# Designing a nanobody against a bacterial mRNA interferase

The site on this bacterial mRNA interferase posed a mixed chemical problem. Its loops and strands placed nonpolar side chains beside positive charges and exposed backbone, so a binder had to cover greasy surface while still giving polar groups partners in place of water.

Target sequence: MRRGEVWTLRDGGYASKARPVVVVQDESVAEFDSVILCLLTSYDSDGMPTRVKISPSGDNGLFKTSYVMADKIISVDKALLGERIGVLDDEDMELVGRSLAMILGLS

Starting nanobody: DVQLVESGGGLVQPGGSLRLSCAASGRTISDYYMGWFRQAPGKAREFVVAIITDGTTYDAVSLEGRFTISRDNAKNTVYLQINSLRPEDTAVYYCASVRADEDDSSDNRGSFDYWGQGTLVTVSS

Here is the predicted structure of the unmutated complex.
């Protein structure tokens, strides 16, 4: 899996709806059984600097305007990922990278 | 009592066209996102196209626009029009649905949770 890919994540529960997540881990960091992700939400987050608006497209697998939540960074076992449903474009991932740098105090 | 029943599959020549149908019962399709998937022998199931409640469609970019979904709410039926058929389109085609809801999970092509039994399309070489 590569940075910018959109996957479904099983939440550990039987009845949990598979939620979309974005891989934010760089490809050079591939030695672990885990992967670093950001959650996606459809809850309106316009104006939040830690949330990156994503328009749905045939490439990213989303059906609703969604937001990458740079404030919801998680590390999960790769076995919890379901299927790859798409990929975010380079422009979106540039904004995600800037939001992550800001929230982590790296900018 | 919920059923999605695909029909219209069969043997077809390359370059031809085919229209598949998915008749739904026990659910009103206008309240659902509807989609088509396919599974070729020995391969993983793949997304083909979806239509959401406002009529917007999303298709797999790799399929080059050859696949068009439509629906007829009065007949509670969705359709898949397949044009310019190629041997690699040989697969079992599945109709799928998911209820459109307002939770904070983004609806996506991995959200479909109810599936028909499939209809086989064979494209001769």
């Amino acid at each position: 899996m590569r940075r910018g890919e959109v996957w479904t994540l099983r939440d550990g529960g039987y009845a949990s709806k598979a939620r979309p997540v974005v891989v934010v881990q760089d490809e050079s960091v591939a030695e672990f059984d885990s992967v670093i992700l950001c959650l996606l939400t459809s809850y309106d987050s316009d104006g939040m600097p830690t949330r990156v608006k994503i328009s749905p497209s045939g490439d990213n697998g989303l059906f609703k305007t969604s937001y990458v939540m740079a404030d919801k960074i998680i590390s999960v076992d790769k076995a919890l990922l379901g299927e790859r449903i798409g990929v975010l474009d380079d422009e979106d991932m540039e904004l995600v990278g800037r939001s992550l740098a800001m929230i982590l105090g790296l900018s | 009592d919920v059923q999605l029943v695909e029909s219209g599959g069969g043997l077809v020549q390359p370059g031809g066209s085919l229209r598949l149908s998915c008749a739904a019962s026990g659910r009103t399709i206008s309240d659902y996102y509807m989609g088509w998937f396919r599974q070729a022998p020995g391969k993983a199931r793949e997304f083909v196209v979806a239509i959401i409640t406002d009529g917007t469609t999303y298709d797999a970019v790799s399929l080059e626009g050859r696949f068009t979904i439509s629906r007829d709410n009065a007949k509670n039926t969705v359709y898949l029009q397949i044009n310019s058929l190629r041997p690699e389109d040989t697969a079992v085609y599945y109709c799928a649905s998911v209820r459109a809801d307002e939770d904070d999970s983004s609806d996506n092509r991995g959200s479909f949770d109810y599936w028909g039994q499939g209809t086989l399309v064979t494209v001769s070489s």

All structures and outcomes here were computed, and none was confirmed by experiment. Numbering runs sequentially along each chain and follows no antibody scheme.

At the start, binder residues Y33, F47, A50, I52, Y58, R109 and F112 surrounded target F63. The nanobody's third binding loop, CDR3, also formed salt bridges with target K17 and K64 and several backbone hydrogen bonds. Each mutant was built on the running best and compared with it.

## S to Y at position 106, G to F at position 110

This mutant ranked far lower than the start. Binder S106 had hydrogen-bonded to target S66 and the S42 backbone, while binder G110 only grazed target T8, E83 and I85. No reliable binding arrangement emerged, perhaps because two aromatic rings needed more room than the small residues they replaced.

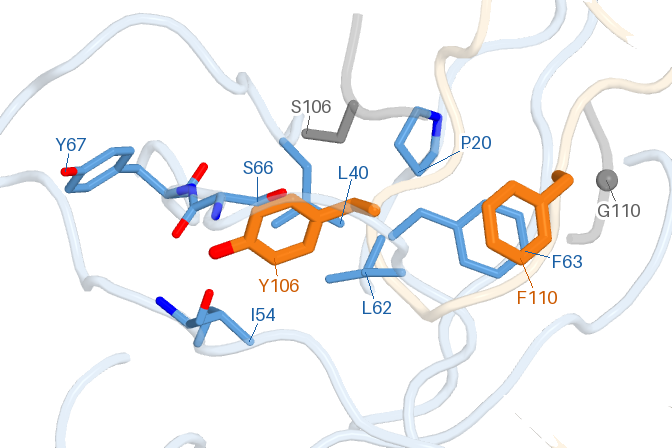
S to Y at position 106 and G to F at position 110 are overlaid on the earlier pose near target P20, L62 and S66, with old side chains gray, new ones orange and target residues blue. The close-ups each come from a single predicted structure, whose polar contacts are dashed; the text counts only contacts that most of the models share.

## D to V at position 59, S to R at position 105, F to L at position 112

Predicted binding was greatly reduced, and the nanobody could not be placed with confidence. Binder D59 had scarcely met target G58, S105 had brushed target R19 and S42, and F112 had rested against target F63. Charge repulsion near R19 or a lost aromatic contact could each have contributed.

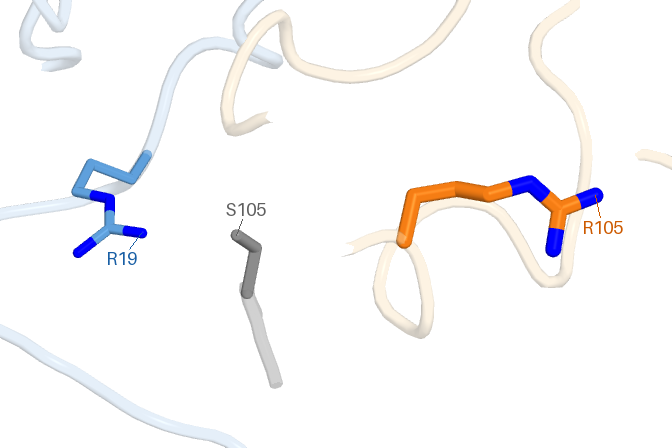
S to R at position 105 is laid onto the earlier pose beside target R19.

## S to V at position 105

This single mutation was expected to enhance affinity, and the mutant became the running best. Where serine had made only glancing contact, valine packed against target K17 and R19. Lysine and arginine carry their charges on hydrocarbon stems, which probably offered a small nonpolar side chain a useful surface.

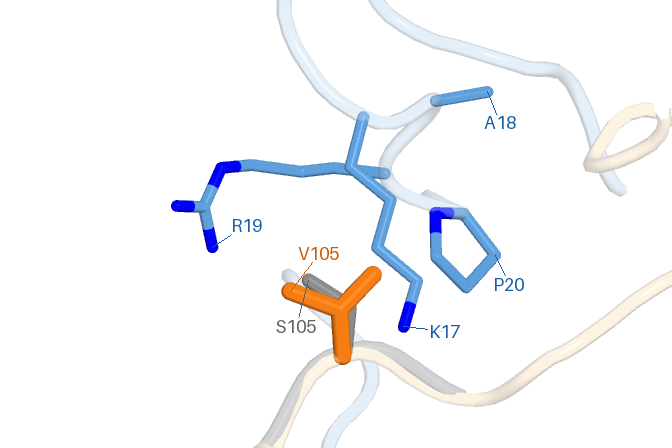
S to V at position 105 is shown with target K17, A18, R19 and P20.

## D to S at position 59, N to D at position 108

The pair was predicted to be very damaging and gave no dependable pose. Binder D59 had been marginal to the interface, whereas N108 had lain against target L62 and I85. Burying a charge beside those nonpolar residues may have been costly, although neither mutation was tested alone.

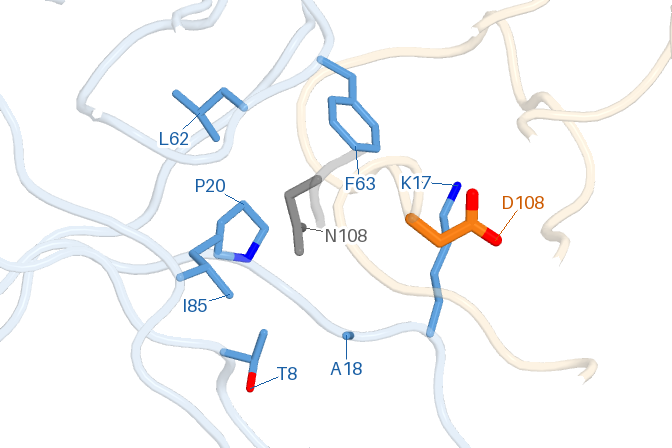
N to D at position 108 is superimposed on the earlier pose near target A18, L62 and I85.

## D to Q at position 104, R to K at position 109

This mutant was expected to be a much weaker binder. Binder Q104 kept backbone bonds to target T41 and S42, though it lost one to S42, and added packing against Y43. Binder K109 retained most of arginine's contacts but lost the hydrogen bond to the target G58 backbone, and binder D107 stopped packing against target F63. Arginine's branched head may bridge backbone groups better than lysine can, but these modest differences did not fully explain so large a drop.

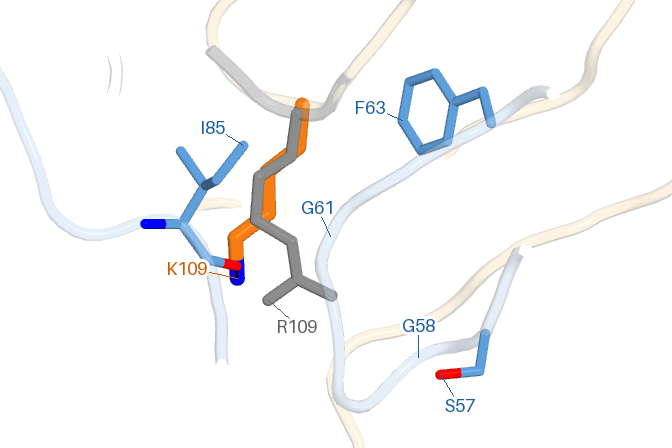
R to K at position 109 is shown among target G58, G61, F63 and I85.

## Y to S at position 33, V to N at position 105, F to V at position 112

These mutations were expected to reduce affinity sharply, and the binder's placement became uncertain. They removed two rings that had touched target F63 and put a polar amide where valine had met target K17 and R19. Lost nonpolar packing was a plausible cause.

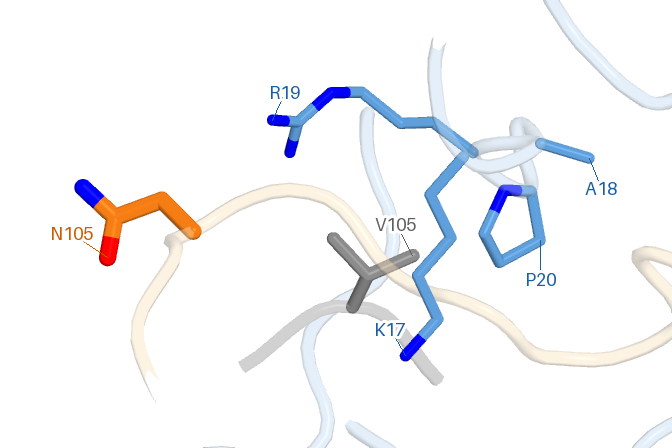
V to N at position 105 is overlaid on the earlier pose beside target K17 and R19.

## Y to F at position 58, S to T at position 106, D to Q at position 107

Predicted binding improved, and all three mutations were carried forward. In CDR2, F58 kept tyrosine's contacts with target P56, S57 and F63, suggesting that the hydroxyl was dispensable. Binder T106 preserved hydrogen bonds to target S42 and S66, lost one to T41, and added packing against L62 and S66. Binder Q107 gave up packing contacts and the salt bridges to target K17 and K64, but held its backbone bond to F63. Threonine's extra methyl group may have helped, though no single mutation could be credited.

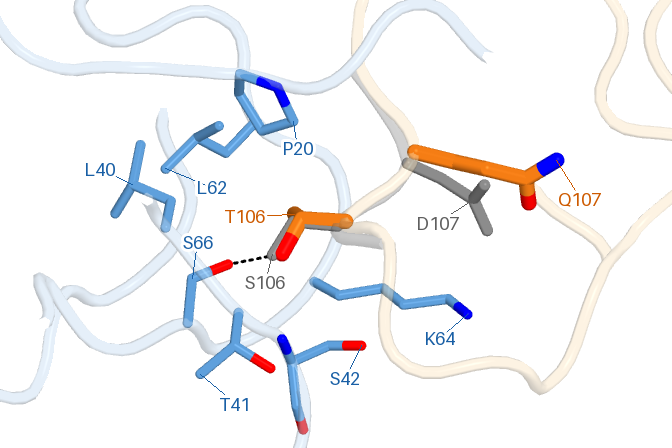
S to T at position 106 and D to Q at position 107 appear with target S42, L62, K64 and S66.

## V to G at position 105

The glycine mutant ranked lower. It made a backbone hydrogen bond to target S42 but had no side chain to lay against K17 and R19. Binder D103, D104 and T106 also lost contacts, so valine probably steadied the loop as well as filling space.

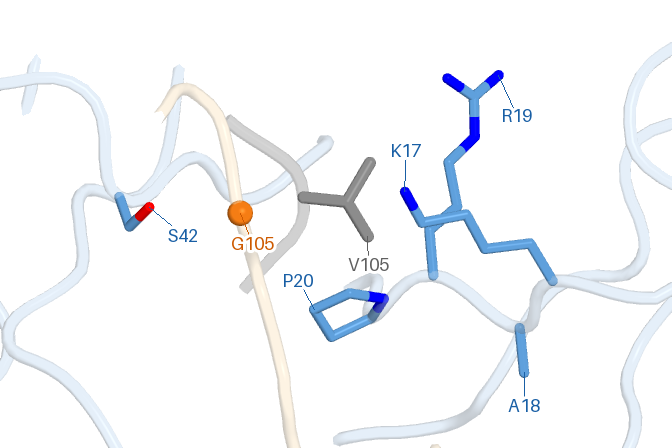
V to G at position 105 is shown near target K17, R19 and S42.

## V to F at position 105, N to R at position 108

Predicted binding fell steeply, with no trustworthy pose. Binder V105 had fitted against target K17 and R19, while N108 had bonded to the target A18 backbone and touched L62 and I85. Both replacements were larger, so crowding may have displaced the loop.

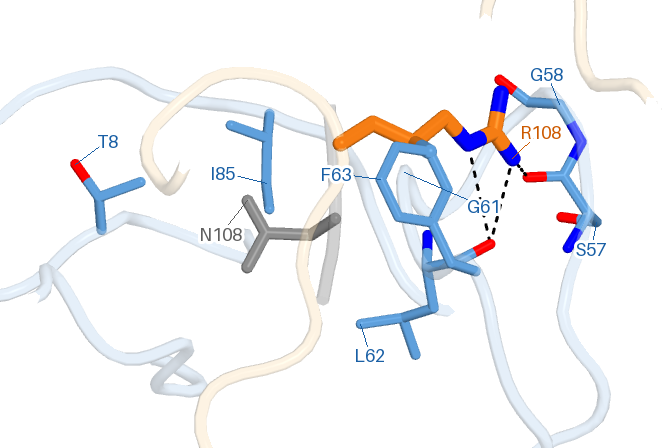
N to R at position 108 is shown with target T8, L62, F63 and I85.

## Y to R at position 33, T to S at position 106

This combination was predicted to be damaging. In CDR1, R33 still touched target F63, but binder S106 lost threonine's hydrogen bonds and packing and merely brushed target K17. Binder D104 gained contacts, while F58, D101 and D103 lost some. Serine had bonded well at position 106 in earlier designs, so the missing methyl group was probably not the whole explanation.

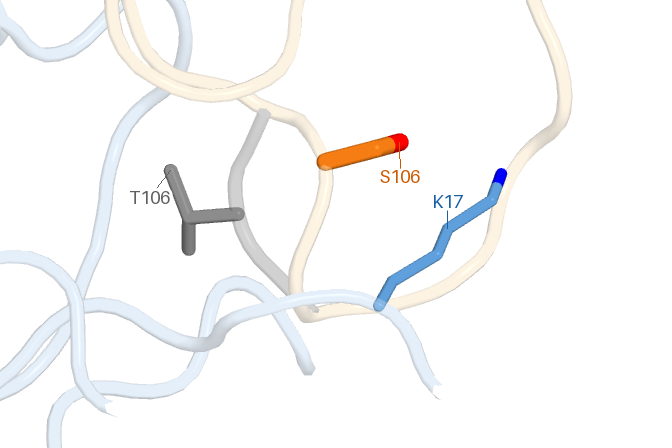
T to S at position 106 appears near target K17, with the old binder laid onto the new pose.

## D to L at position 104, V to W at position 105

The result was expected to be a weaker binder. Binder L104 kept most of the backbone bonding to target T41 and S42, and W105 still lay against target K17 and R19. However, binder D101 lost its salt bridge to K17, and binder V61 parted from target D59. The added bulk may have shifted the fit elsewhere.

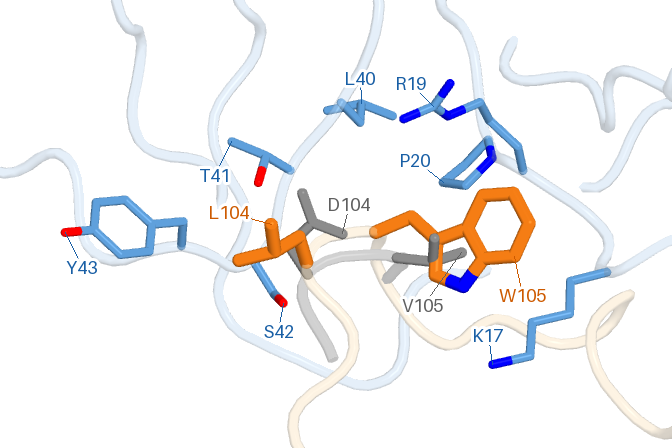
D to L at position 104 and V to W at position 105 are shown with target K17, R19, T41 and S42.

## Y to D at position 33, F to L at position 58, F to H at position 112

This mutant ranked far below the running best and had no well-defined pose. All three original rings had contacted target F63, with binder F58 also covering target P56 and S57. Charged, smaller or more polar replacements probably made a poorer enclosure for that phenylalanine.

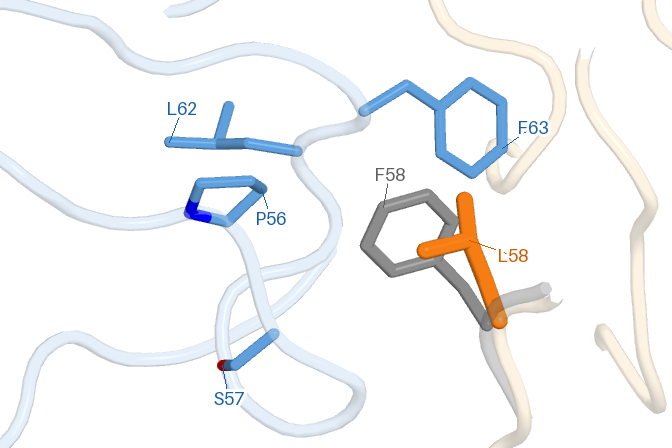
F to L at position 58 is laid onto the earlier pose near target P56, S57 and F63.

## Y to T at position 33, E to L at position 102, D to E at position 103

A large loss of affinity was predicted. Binder T33 still reached target F63, and Q107 gained packing there, but neither L102 nor E103 held a steady target contact. Binder E102 had only skimmed target K64, whereas D103 had formed a salt bridge with target K17 and a backbone bond to S42. Binder D101 and D104 also lost bonds, suggesting that this acidic stretch of CDR3 had been disturbed.

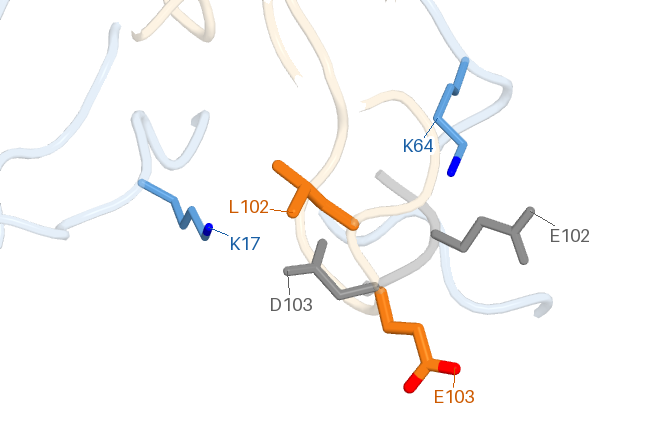
E to L at position 102 and D to E at position 103 appear with target K17 and K64.

## D to E at position 104, S to D at position 111

The pair was predicted to be advantageous and entered the running best. Binder E104 kept its backbone bonds and added a salt bridge to target R19 and a side-chain hydrogen bond to T41, plausibly through glutamate's longer reach. Binder S111 had grazed target A18, and D111 only grazed K17 and A18. Elsewhere, binder D101 gained a salt bridge to target K64 as D103 lost its own to K17, and binder T106 traded packing against target P20 for S42 and K64.

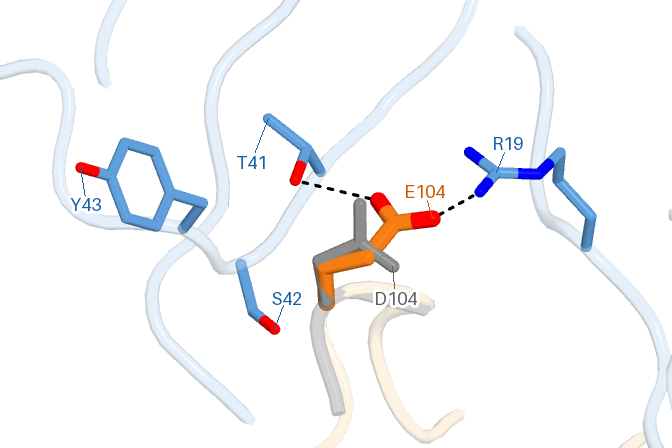
D to E at position 104 is shown with target R19, T41, S42 and Y43.

## D to S at position 111

Restoring serine reduced predicted binding, so aspartate stayed. Serine only brushed target A18, yet binder D101 and T106 lost their new contacts with target K64, T106 stopped packing against S42, and binder D103 regained its salt bridge to K17. This mutant isolated a contribution from D111, which may have acted through attraction to the basic patch or through the loop's shape.

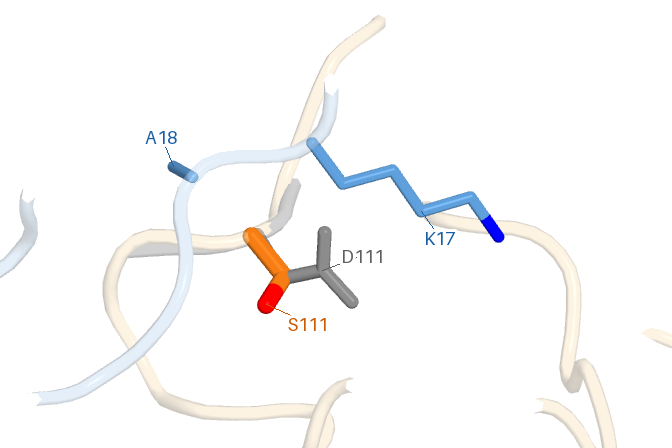
D to S at position 111 is shown beside target K17 and A18.

## E to D at position 104, Q to N at position 107, G to E at position 110

The mutant ranked much lower, and no convincing complex emerged. Shortening binder E104 and Q107 may have weakened their respective contacts with target R19 and K64. Glutamate at position 110 also added bulk and negative charge where glycine had lightly touched target T8, A18, E83 and I85. Earlier designs had accommodated aspartate at position 104, so that mutation alone was an unlikely explanation.

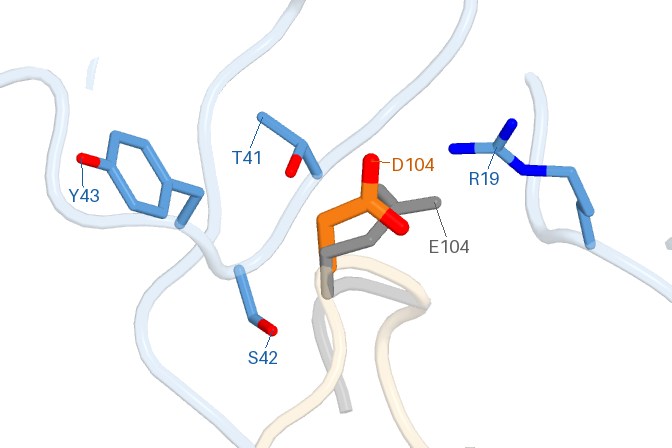
E to D at position 104 is overlaid on the earlier pose near target R19, T41, S42 and Y43.

## The overall best design

The best design ranked far higher than the start and had a confidently predicted interface. It carried the new residues F58, E104, V105, T106, Q107 and D111.

Final sequence: DVQLVESGGGLVQPGGSLRLSCAASGRTISDYYMGWFRQAPGKAREFVVAIITDGTTFDAVSLEGRFTISRDNAKNTVYLQINSLRPEDTAVYYCASVRADEDEVTQNRGDFDYWGQGTLVTVSS

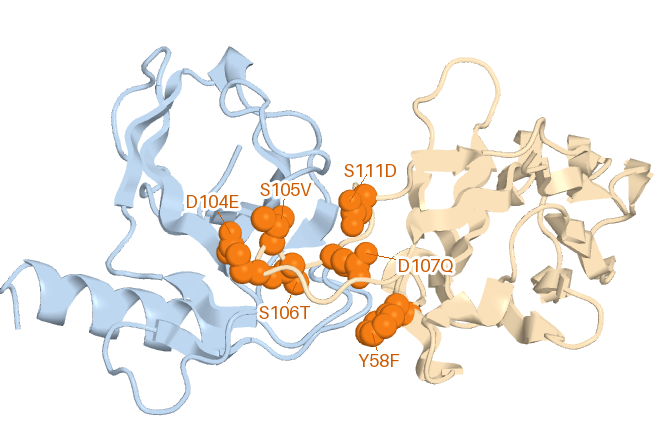
The whole final complex shows the target in pale blue and the binder in pale orange, with side chains that differ from the start as orange spheres.

## What this target wants from a binder

The predictions favored a largely aromatic enclosure for target F63, built from binder Y33, F47, F58 and F112 together with A50 and I52. Alongside it, binder Q107 and R109 paired with the target backbone, and neutral N108 lay against target L62 and I85.

Near the basic patch of target K17, R19 and K64, they favored acidic binder residues: aspartate at positions 101, 103 and 111, and glutamate at 104. Compact side chains suited the positions just beyond E104, with valine at 105 for packing and threonine at 106 for both packing and hydrogen bonding.

The predictions disfavored removing the side chain at position 105, adding bulk at 105, 106 or 110, placing a charge at 108, replacing R109, and stripping rings from around target F63. Only the preferences for V105 and D111 rested on single mutations, and the others were inferred from combined mutations and modelled contacts.